# Fitting an antibody Fv to a DUF465 helical surface

This site on a DUF465 domain-containing protein from Pseudomonadota posed a mixed chemical problem. Hydrophobic side chains lay among acids and arginines on helices, with loop backbone alongside. A binder had to cover the greasy parts without stripping water from polar groups it could not pair.

Target sequence: MSDETFDEVTSLRTRLEELRSEHRDLDEAIARLSQAPGDDELMLRRLKKRKLALKDRIAAIEHLLTPDERA

Starting Fv: VH: QVQLVQSGAEVKKPGASVKVSCKASGYTSTGLIINWVRQATGQGLEWMGWMLLDFDLAGYAQKFQGRVTMTRNTSISTAYMELSSLRSEDTAVYYCARFKFYPSGPGDYTMDVWGQGTTVTVSS VL: QSVLTQPPSVSAAPGQKVTISCSGSSSNIGRFAVYWYQQLPGTAPKLLIYSNNKRPSGIPDRFSGSKSGTSATLGITGLQTGDEADYYCGTRDSSLIVRVVFGGGTKLTVL

Computed backbone of the complex, before any changes:
């Protein structure tokens, strides 16, 4: 494996961990807002849309990594 | 319908650089990955690398490492491929193509949508 | 030198059947899905077969794909003059990240 390939893998894994952390934080925020919805229904919809976009981005990076690479 | 539209033909001298653009139009989802593939006259397809447009992340074929740079401008859904230190052997048609993921098994994705190609001619 | 080996050319008459082989290794075809592209003269490649044996919408069922071990095969029945094209197999290799490999291509002549 070349040094350039190692750098590419490290960059993908680093970004993947950042997105997974953001996805978890977003799940927690959605859960809290869902317990007291009030006038926050628009915000909840926005958060759910952002979560869906994160899921798509996470999937893209996971597909660029070879299976069994701690995806 | 998703389409990839590439920039026009280029004529370059040895030692120069070329930058080819690939604009995605129609429906595109987040997580767009654009590949670059070239083909010299009468030759086969040669994969150059991929670009994940949502992030400034790219992976290059070993042969082109150090000479190719893939970039993007997400506000206009456009990917770029720049090849430097051009030689006559770089004369080819350069294609961009979108990866599509298929859930049938591990590593099951392919290039389902292709640009029309950009002819780059390198001559002195 | 291509990573995947295809015959350089094949030919047959209209209405006949041909097969195009694609030979690789355990690190590519033996592990990952195979896809096939059709490239008509003067055009970009077009996806013909994905996931070893599946056809995108609009590809007629006279095109078929199969995979066994480290080899894949494209089959074309009921040959038409419009099938005259170059055909490429492709897959990925076992690198840590996606790296695409192609066969050298097969020129189909319909006589």
């Amino acid at each position: 494996m070349s040094d350039e390939t190692f750098d590419e893998v490290t960059s993908l894994r680093t970004r993947l961990e950042e997105l997974r952390s953001e996805h978890r934080d977003l799940d927690e925020a959605i859960a809290r807002l869902s317990q007291a919805p009030g006038d926050d229904e628009l915000m909840l919809r926005r958060l759910k849309k952002r979560k869906l976009a994160l899921k798509d981005r996470i999937a893209a990076i996971e597909h660029l990594l070879t299976p069994d690479e701690r995806a | 319908q998703v389409q990839l539209v590439q920039s026009g033909a280029e004529v370059k001298k040895p030692g120069a650089s070329v930058k080819v653009s690939c604009k995605a139009s129609g429906y595109t989802s987040t997580g767009l990955i654009i590949n670059w593939v070239r083909q010299a006259t009468g030759q086969g397809l040669e994969w150059m690398g991929w670009m994940l447009l949502d992030f400034d992340l790219a992976g290059y074929a070993q042969k082109f490492q150090g000479r190719v740079t893939m970039t993007r401008n997400t506000s206009i859904s456009t990917a770029y491929m720049e090849l430097s230190s051009l030689r006559s052997e770089d004369t080819a048609v350069y294609y961009c193509a979108r990866f599509k993921f298929y859930p049938s098994g591990p590593g099951d994705y392919t290039m389902d949508v292709w640009g029309q190609g950009t002819t780059v001619t390198v001559s002195s | 030198q291509s990573v995947l080996t295809q015959p350089p050319s094949v030919s047959a008459a209209p209405g006949q059947k041909v097969t195009i082989s694609c030979s690789g290794s355990s690190s590519n075809i033996g592990r990952f899905a195979v896809y096939w592209y059709q490239q008509l003269p003067g055009t970009a490649p077009k996806l013909l077969i994905y996931s070893n044996n599946k056809r995108p919408s609009g590809i007629p069922d006279r095109f078929s794909g199969s995979k066994s071990g480290t080899s894949a095969t494209l089959g074309i029945t009921g040959l038409q003059t419009g099938d005259e094209a170059d055909y490429y197999c492709g897959t990925r290799d076992s690198s840590l990240i996606v790296r695409v490999v192609f066969g050298g291509g097969t020129k189909l002549t319909v006589l």

Numbering runs sequentially along each chain rather than by an antibody scheme. Binder residues are marked VH or VL, and all others belong to the target. Every structure and outcome here came from computation, and none was measured in an assay.

## 1. VH A58T and VL I97V

VH A58T and VL I97V, placed in the starting design, shifted predicted binding unfavorably. VL I97 had rested against target E8 and L12, whereas the shorter valine met E4 in a shifted pose. VH position 58 lost its faint touch on E8. Despite some new contacts elsewhere, VH L52 left I61 and L64, suggesting poorer hydrophobic burial. Neither edit was kept.

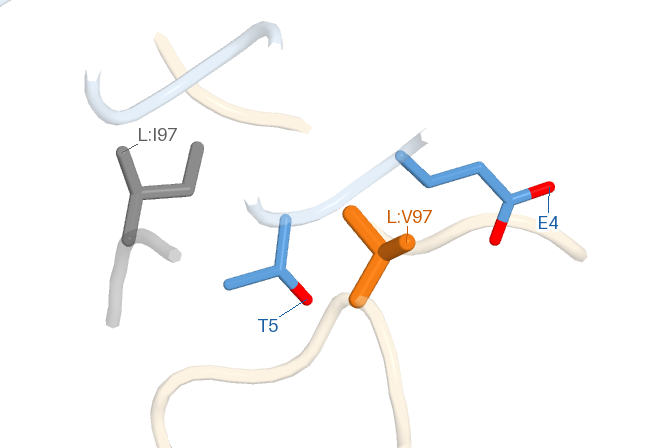
VL I97V near target E4 and T5, with the old binder laid onto the new pose, the old side chain gray, the new one orange and target residues blue. Throughout, dashed lines are the polar contacts of just the one model drawn; the description keeps to bonds found in a majority of the models.

## 2. VL R31V and VL I97W

With VL R31V and VL I97W, the target was expected to be held far more weakly. VL R31 had only grazed target T66, P67 and D68, while VL I97 lay against E8 and L12. The mutant could not be placed reliably. Tryptophan may have crowded the helix, but the paired edits left the cause open.

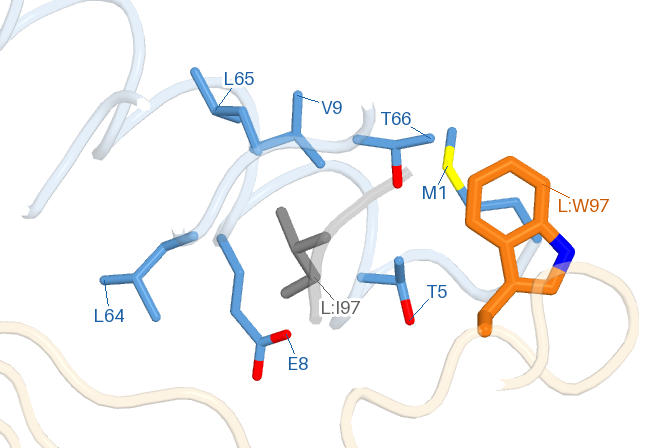
VL I97W, laid onto the earlier pose, near target E8, V9 and L64.

## 3. VH F99M and VL L96S

The prediction for VH F99M with VL L96S was that binding fell sharply. VH F99 had brushed target L64. VL L96 had covered M1 and V9 while its backbone hydrogen-bonded to T66. No dependable complex emerged. Serine has the same backbone groups, but may have lacked the hydrophobic bulk to hold them in place; the methionine could also have contributed.

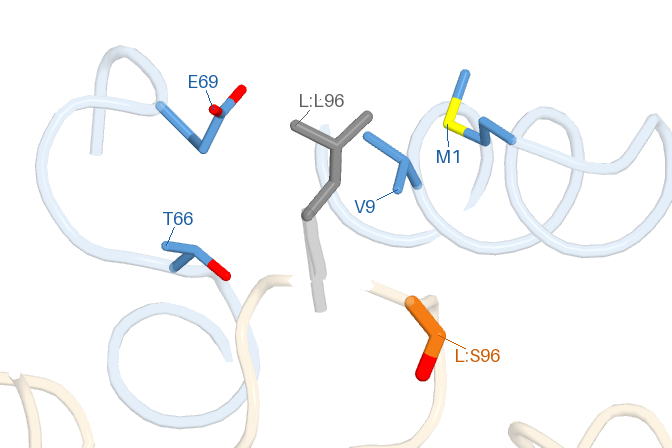
VL L96S, laid onto the earlier pose, with target M1, V9, T66 and E69.

## 4. VH I33V

VH I33V left predicted affinity higher than that of the starting design. In CDR-H1, isoleucine had touched target A60 and L64; valine, one carbon smaller, kept only L64. Meanwhile VH F99 settled against L64, VH F101 reached A60, and VL R92 hydrogen-bonded to the H63 backbone. Trimming this side chain probably let neighboring loops sit closer. The mutant became the best design so far.

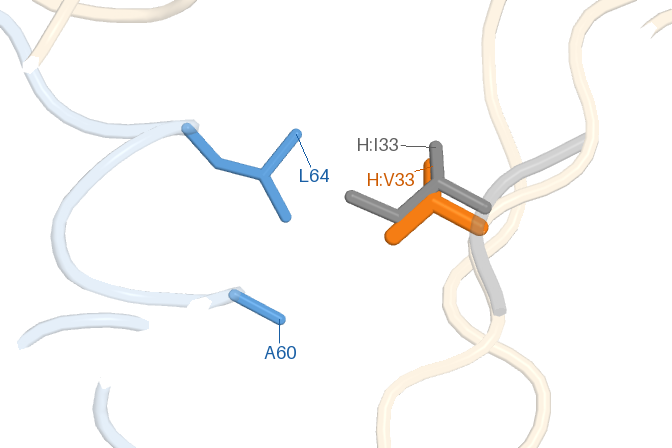
VH I33V beside target A60 and L64.

## 5. VL I97V

Carrying VL I97V, the binder outperformed the best design so far in modelled binding. This CDR-L3 residue kept target E8 and V9 but gave up L12, so the contacts did not explain the gain. The same edit had fared badly alongside VH A58T and VH I33 in mutant 1, suggesting that context mattered. It was carried forward.

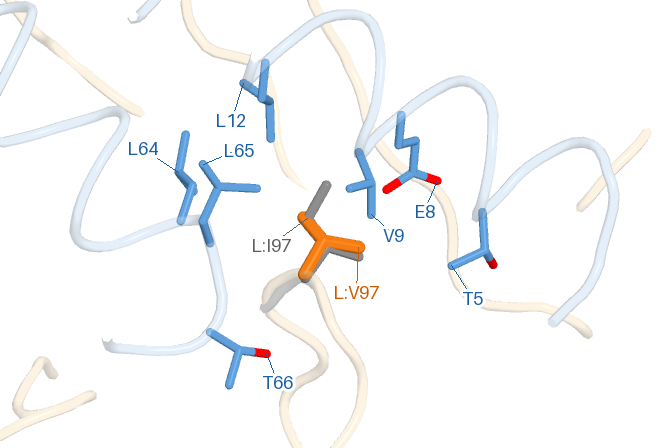
VL I97V among target residues including E8, V9 and L12.

## 6. VH V33L

VH V33L, placed in the best design so far, shifted computed binding very unfavorably. Valine had sat against target L64, while leucine yielded no trustworthy arrangement. Leucine is larger and branches farther from the backbone. Since valine had also beaten isoleucine, space here was probably tight.

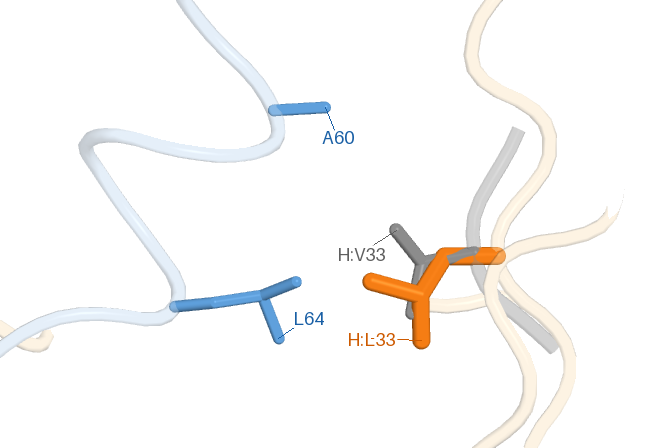
VH V33L with target A60 and L64.

## 7. VL V98F

With VL V98F, the predicted hold on the target was much weaker. This CDR-L3 valine had both leaned on target L64 and made a backbone-to-backbone hydrogen bond with it. The mutant's placement was uncertain. A phenyl ring plausibly forced the backbones too far apart to pair.

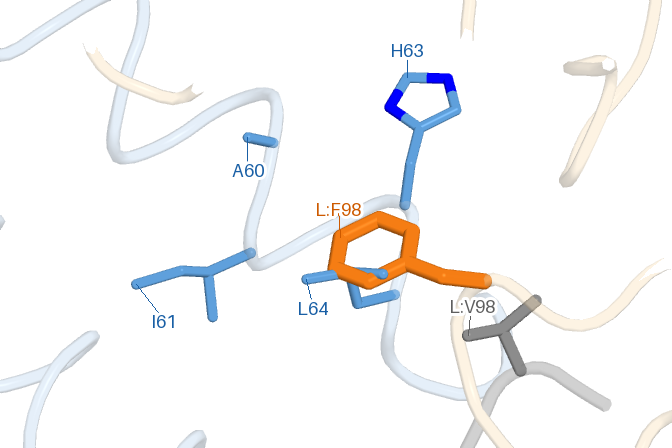
VL V98F, laid onto the earlier pose, near target A60, I61, H63 and L64.

## 8. VL R92F

The call for VL R92F was that predicted binding dropped steeply. This CDR-L3 arginine only skimmed target H63 through T66 in the best design so far, and the mutant gave no reliable complex. Such light contacts hardly explained the loss. Earlier models, however, showed hydrogen bonds to T66 and the H63 backbone, which a phenyl ring cannot supply.

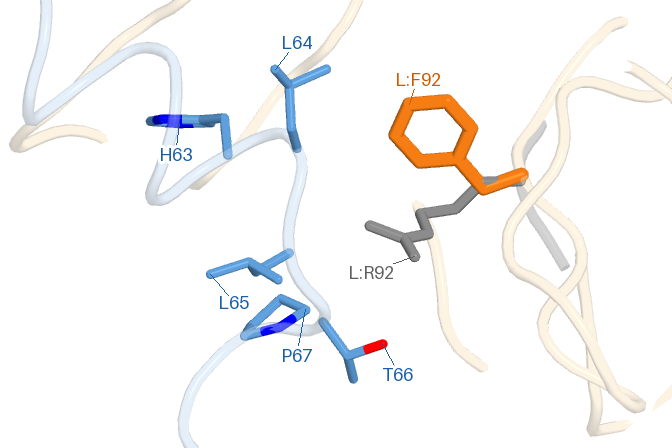
VL R92F, laid onto the earlier pose, beside target H63 through P67.

## 9. VH F55D

VH F55D left modelled affinity lower. The CDR-H2 ring had lain among target R15, L19, R57 and I61. Aspartate formed salt bridges with both arginines but abandoned L19 and I61. VH D54 also lost its own bridge to R57, and VH V33 left L64. The new charge pairs apparently did not repay those losses.

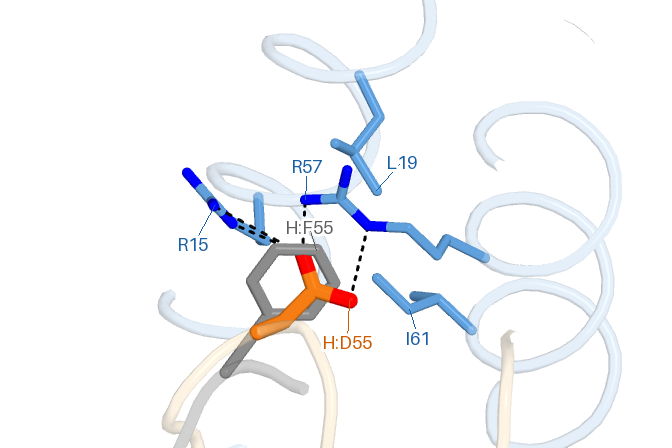
VH F55D among target R15, L19, R57 and I61.

## 10. VH F55Y

Carrying VH F55Y, the binder fell far short of the best design so far in predicted binding. Tyrosine added only a hydroxyl to the ring lying among target R15, L19, R57 and I61, yet no convincing pose remained. The hydroxyl may have met L19 or I61 without room or a polar partner, a problem the shorter aspartate could avoid.

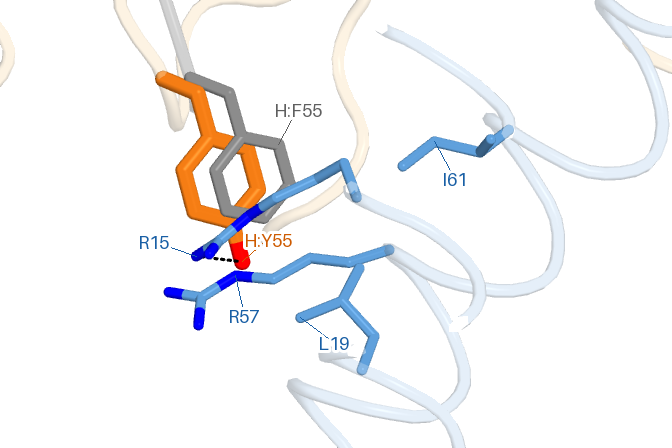
VH F55Y with target R15, L19, R57 and I61.

## 11. VL R99I

VL R99I, introduced into the best design so far, shifted predicted binding strongly for the worse. The CDR-L3 arginine had made a hydrogen bond to target T5 and a salt bridge with E8. Isoleucine's side chain can make neither, which probably explained why the mutant had no well-defined position on the target.

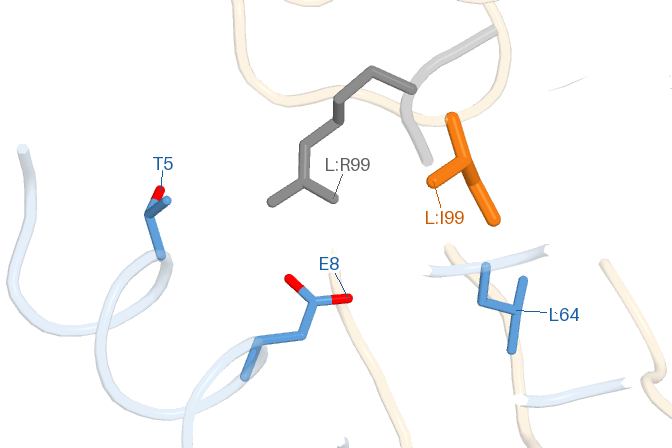
VL R99I near target T5, E8 and L64.

## 12. VH V33I and VH Y109F

With VH V33I and VH Y109F, the target was expected to be held far more loosely. VH V33 had contacted target L64, and VH Y109 had grazed H63; the mutant's contacts could not be assigned. Restoring isoleucine probably brought back crowding, but the starting design had docked with it, so the lost hydroxyl or the presence of VL V97 may also have mattered.

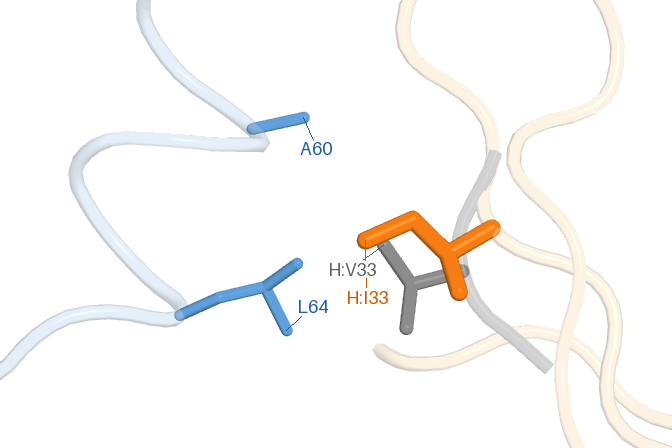
VH V33I beside target A60 and L64.

## 13. VH P106S

For VH P106S, predicted binding was essentially flat. The CDR-H3 proline had rested on target P67, whereas serine only brushed P67 and R70. VL R31 also lost a salt bridge with E69. These contacts with the target's tail thus seemed dispensable, though the edit was not kept.

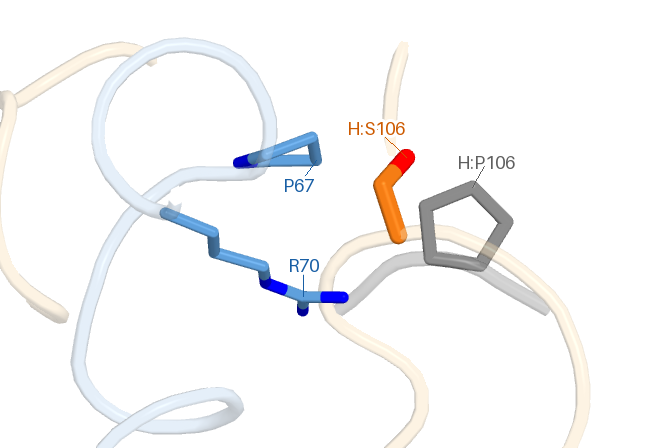
VH P106S near target P67 and R70.

## 14. VH A58T and VH G105K

VH A58T and VH G105K together left computed affinity higher. Threonine in CDR-H2 grazed target E8 as alanine had. Lysine in CDR-H3 just reached H63, where glycine had made no lasting contact. Elsewhere, VH L57 gained packing against R15, and VL F32 against T66. The benefit may therefore have been indirect, and neither edit could be credited alone. Both entered the best design so far.

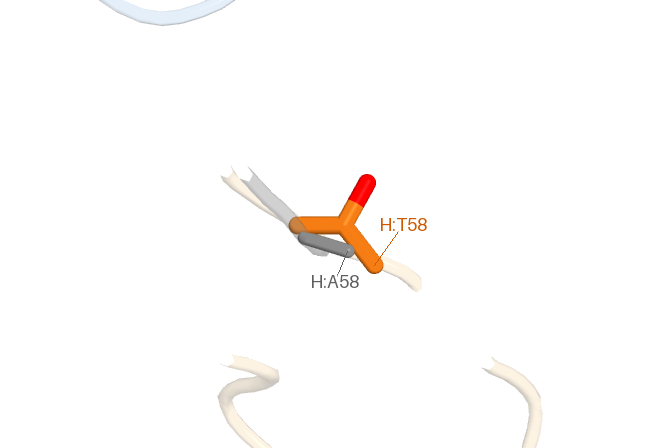
VH A58T, with no target residue close enough to be drawn.

## 15. VH T30Y

Carrying VH T30Y, the binder roughly matched the best design so far in predicted binding. Tyrosine kept this CDR-H1 position against target A53 and R57 but lost threonine's hydrogen bond to D56, while VL V97 slipped off E8. The bond was perhaps worth little, or the larger ring compensated. Threonine stayed.

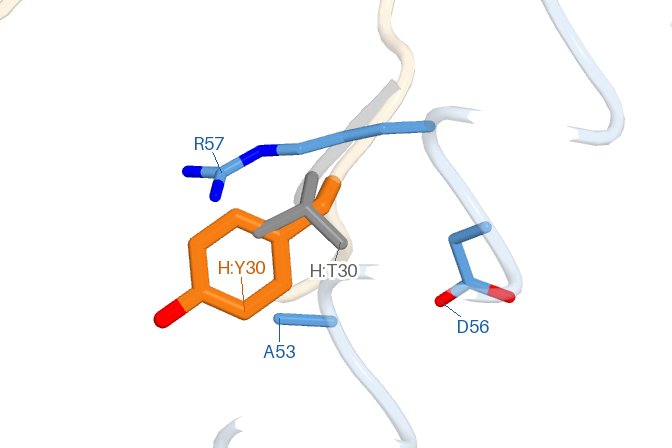
VH T30Y with target A53, D56 and R57.

## 16. VH G59Y and VL R92K

VH G59Y and VL R92K, placed in the best design so far, shifted modelled binding very unfavorably. Tyrosine pressed against target E8, which glycine had scarcely reached, but neighboring VH Y60 lost its backbone hydrogen bond to E8. Lysine merely brushed P67, giving up arginine's bonds to T66 and the H63 backbone. VL L96 also lost a backbone bond to T66, and VL R31 its bridge to E69. Either edit could have disturbed this polar network.

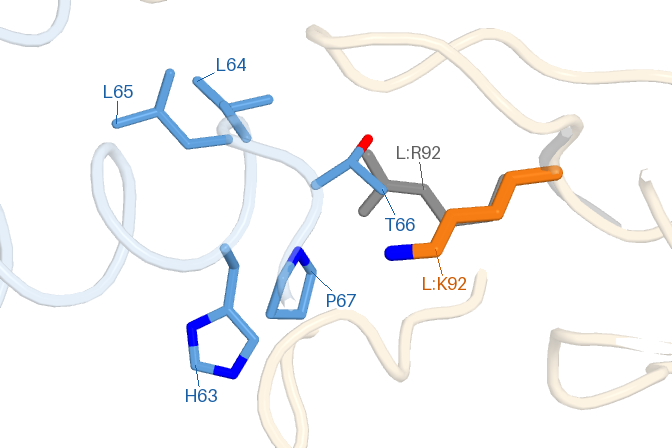
VL R92K beside target H63 through P67.

## The overall best design

Mutant 14 was the overall best, carrying VH I33V, VH A58T, VH G105K and VL I97V. It was predicted to bind far better than the start, with moderate confidence in its modelled interface.

Final Fv: VH: QVQLVQSGAEVKKPGASVKVSCKASGYTSTGLVINWVRQATGQGLEWMGWMLLDFDLTGYAQKFQGRVTMTRNTSISTAYMELSSLRSEDTAVYYCARFKFYPSKPGDYTMDVWGQGTTVTVSS VL: QSVLTQPPSVSAAPGQKVTISCSGSSSNIGRFAVYWYQQLPGTAPKLLIYSNNKRPSGIPDRFSGSKSGTSATLGITGLQTGDEADYYCGTRDSSLVVRVVFGGGTKLTVL

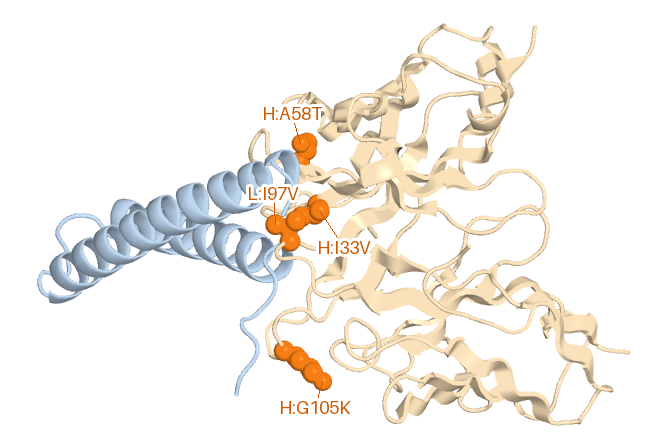
The whole final complex, with the target pale blue, the binder pale orange and side chains that differ from the start as orange spheres.

## What this target wants

The predictions favored a close hydrophobic fit around target L64, with compact valines at VH 33 and VL 98 supported by VH W50, VH L52 and VH F99. They preferred phenylalanine at VH 55, against R15, L19 and R57. Valine also suited VL 97 once VH 33 was valine.

Around that core, they favored arginine at VL 99 for T5 and E8, and at VL 92 for T66 and the H63 backbone. The modelled CDR-L3 backbone paired with the target through VL L96 and VL V98. VH 30 and VH 106 tolerated the replacements tried.

The predictions argued against extra bulk beside L64, aspartate or tyrosine at VH 55, and hydrophobic replacements for the CDR-L3 arginines.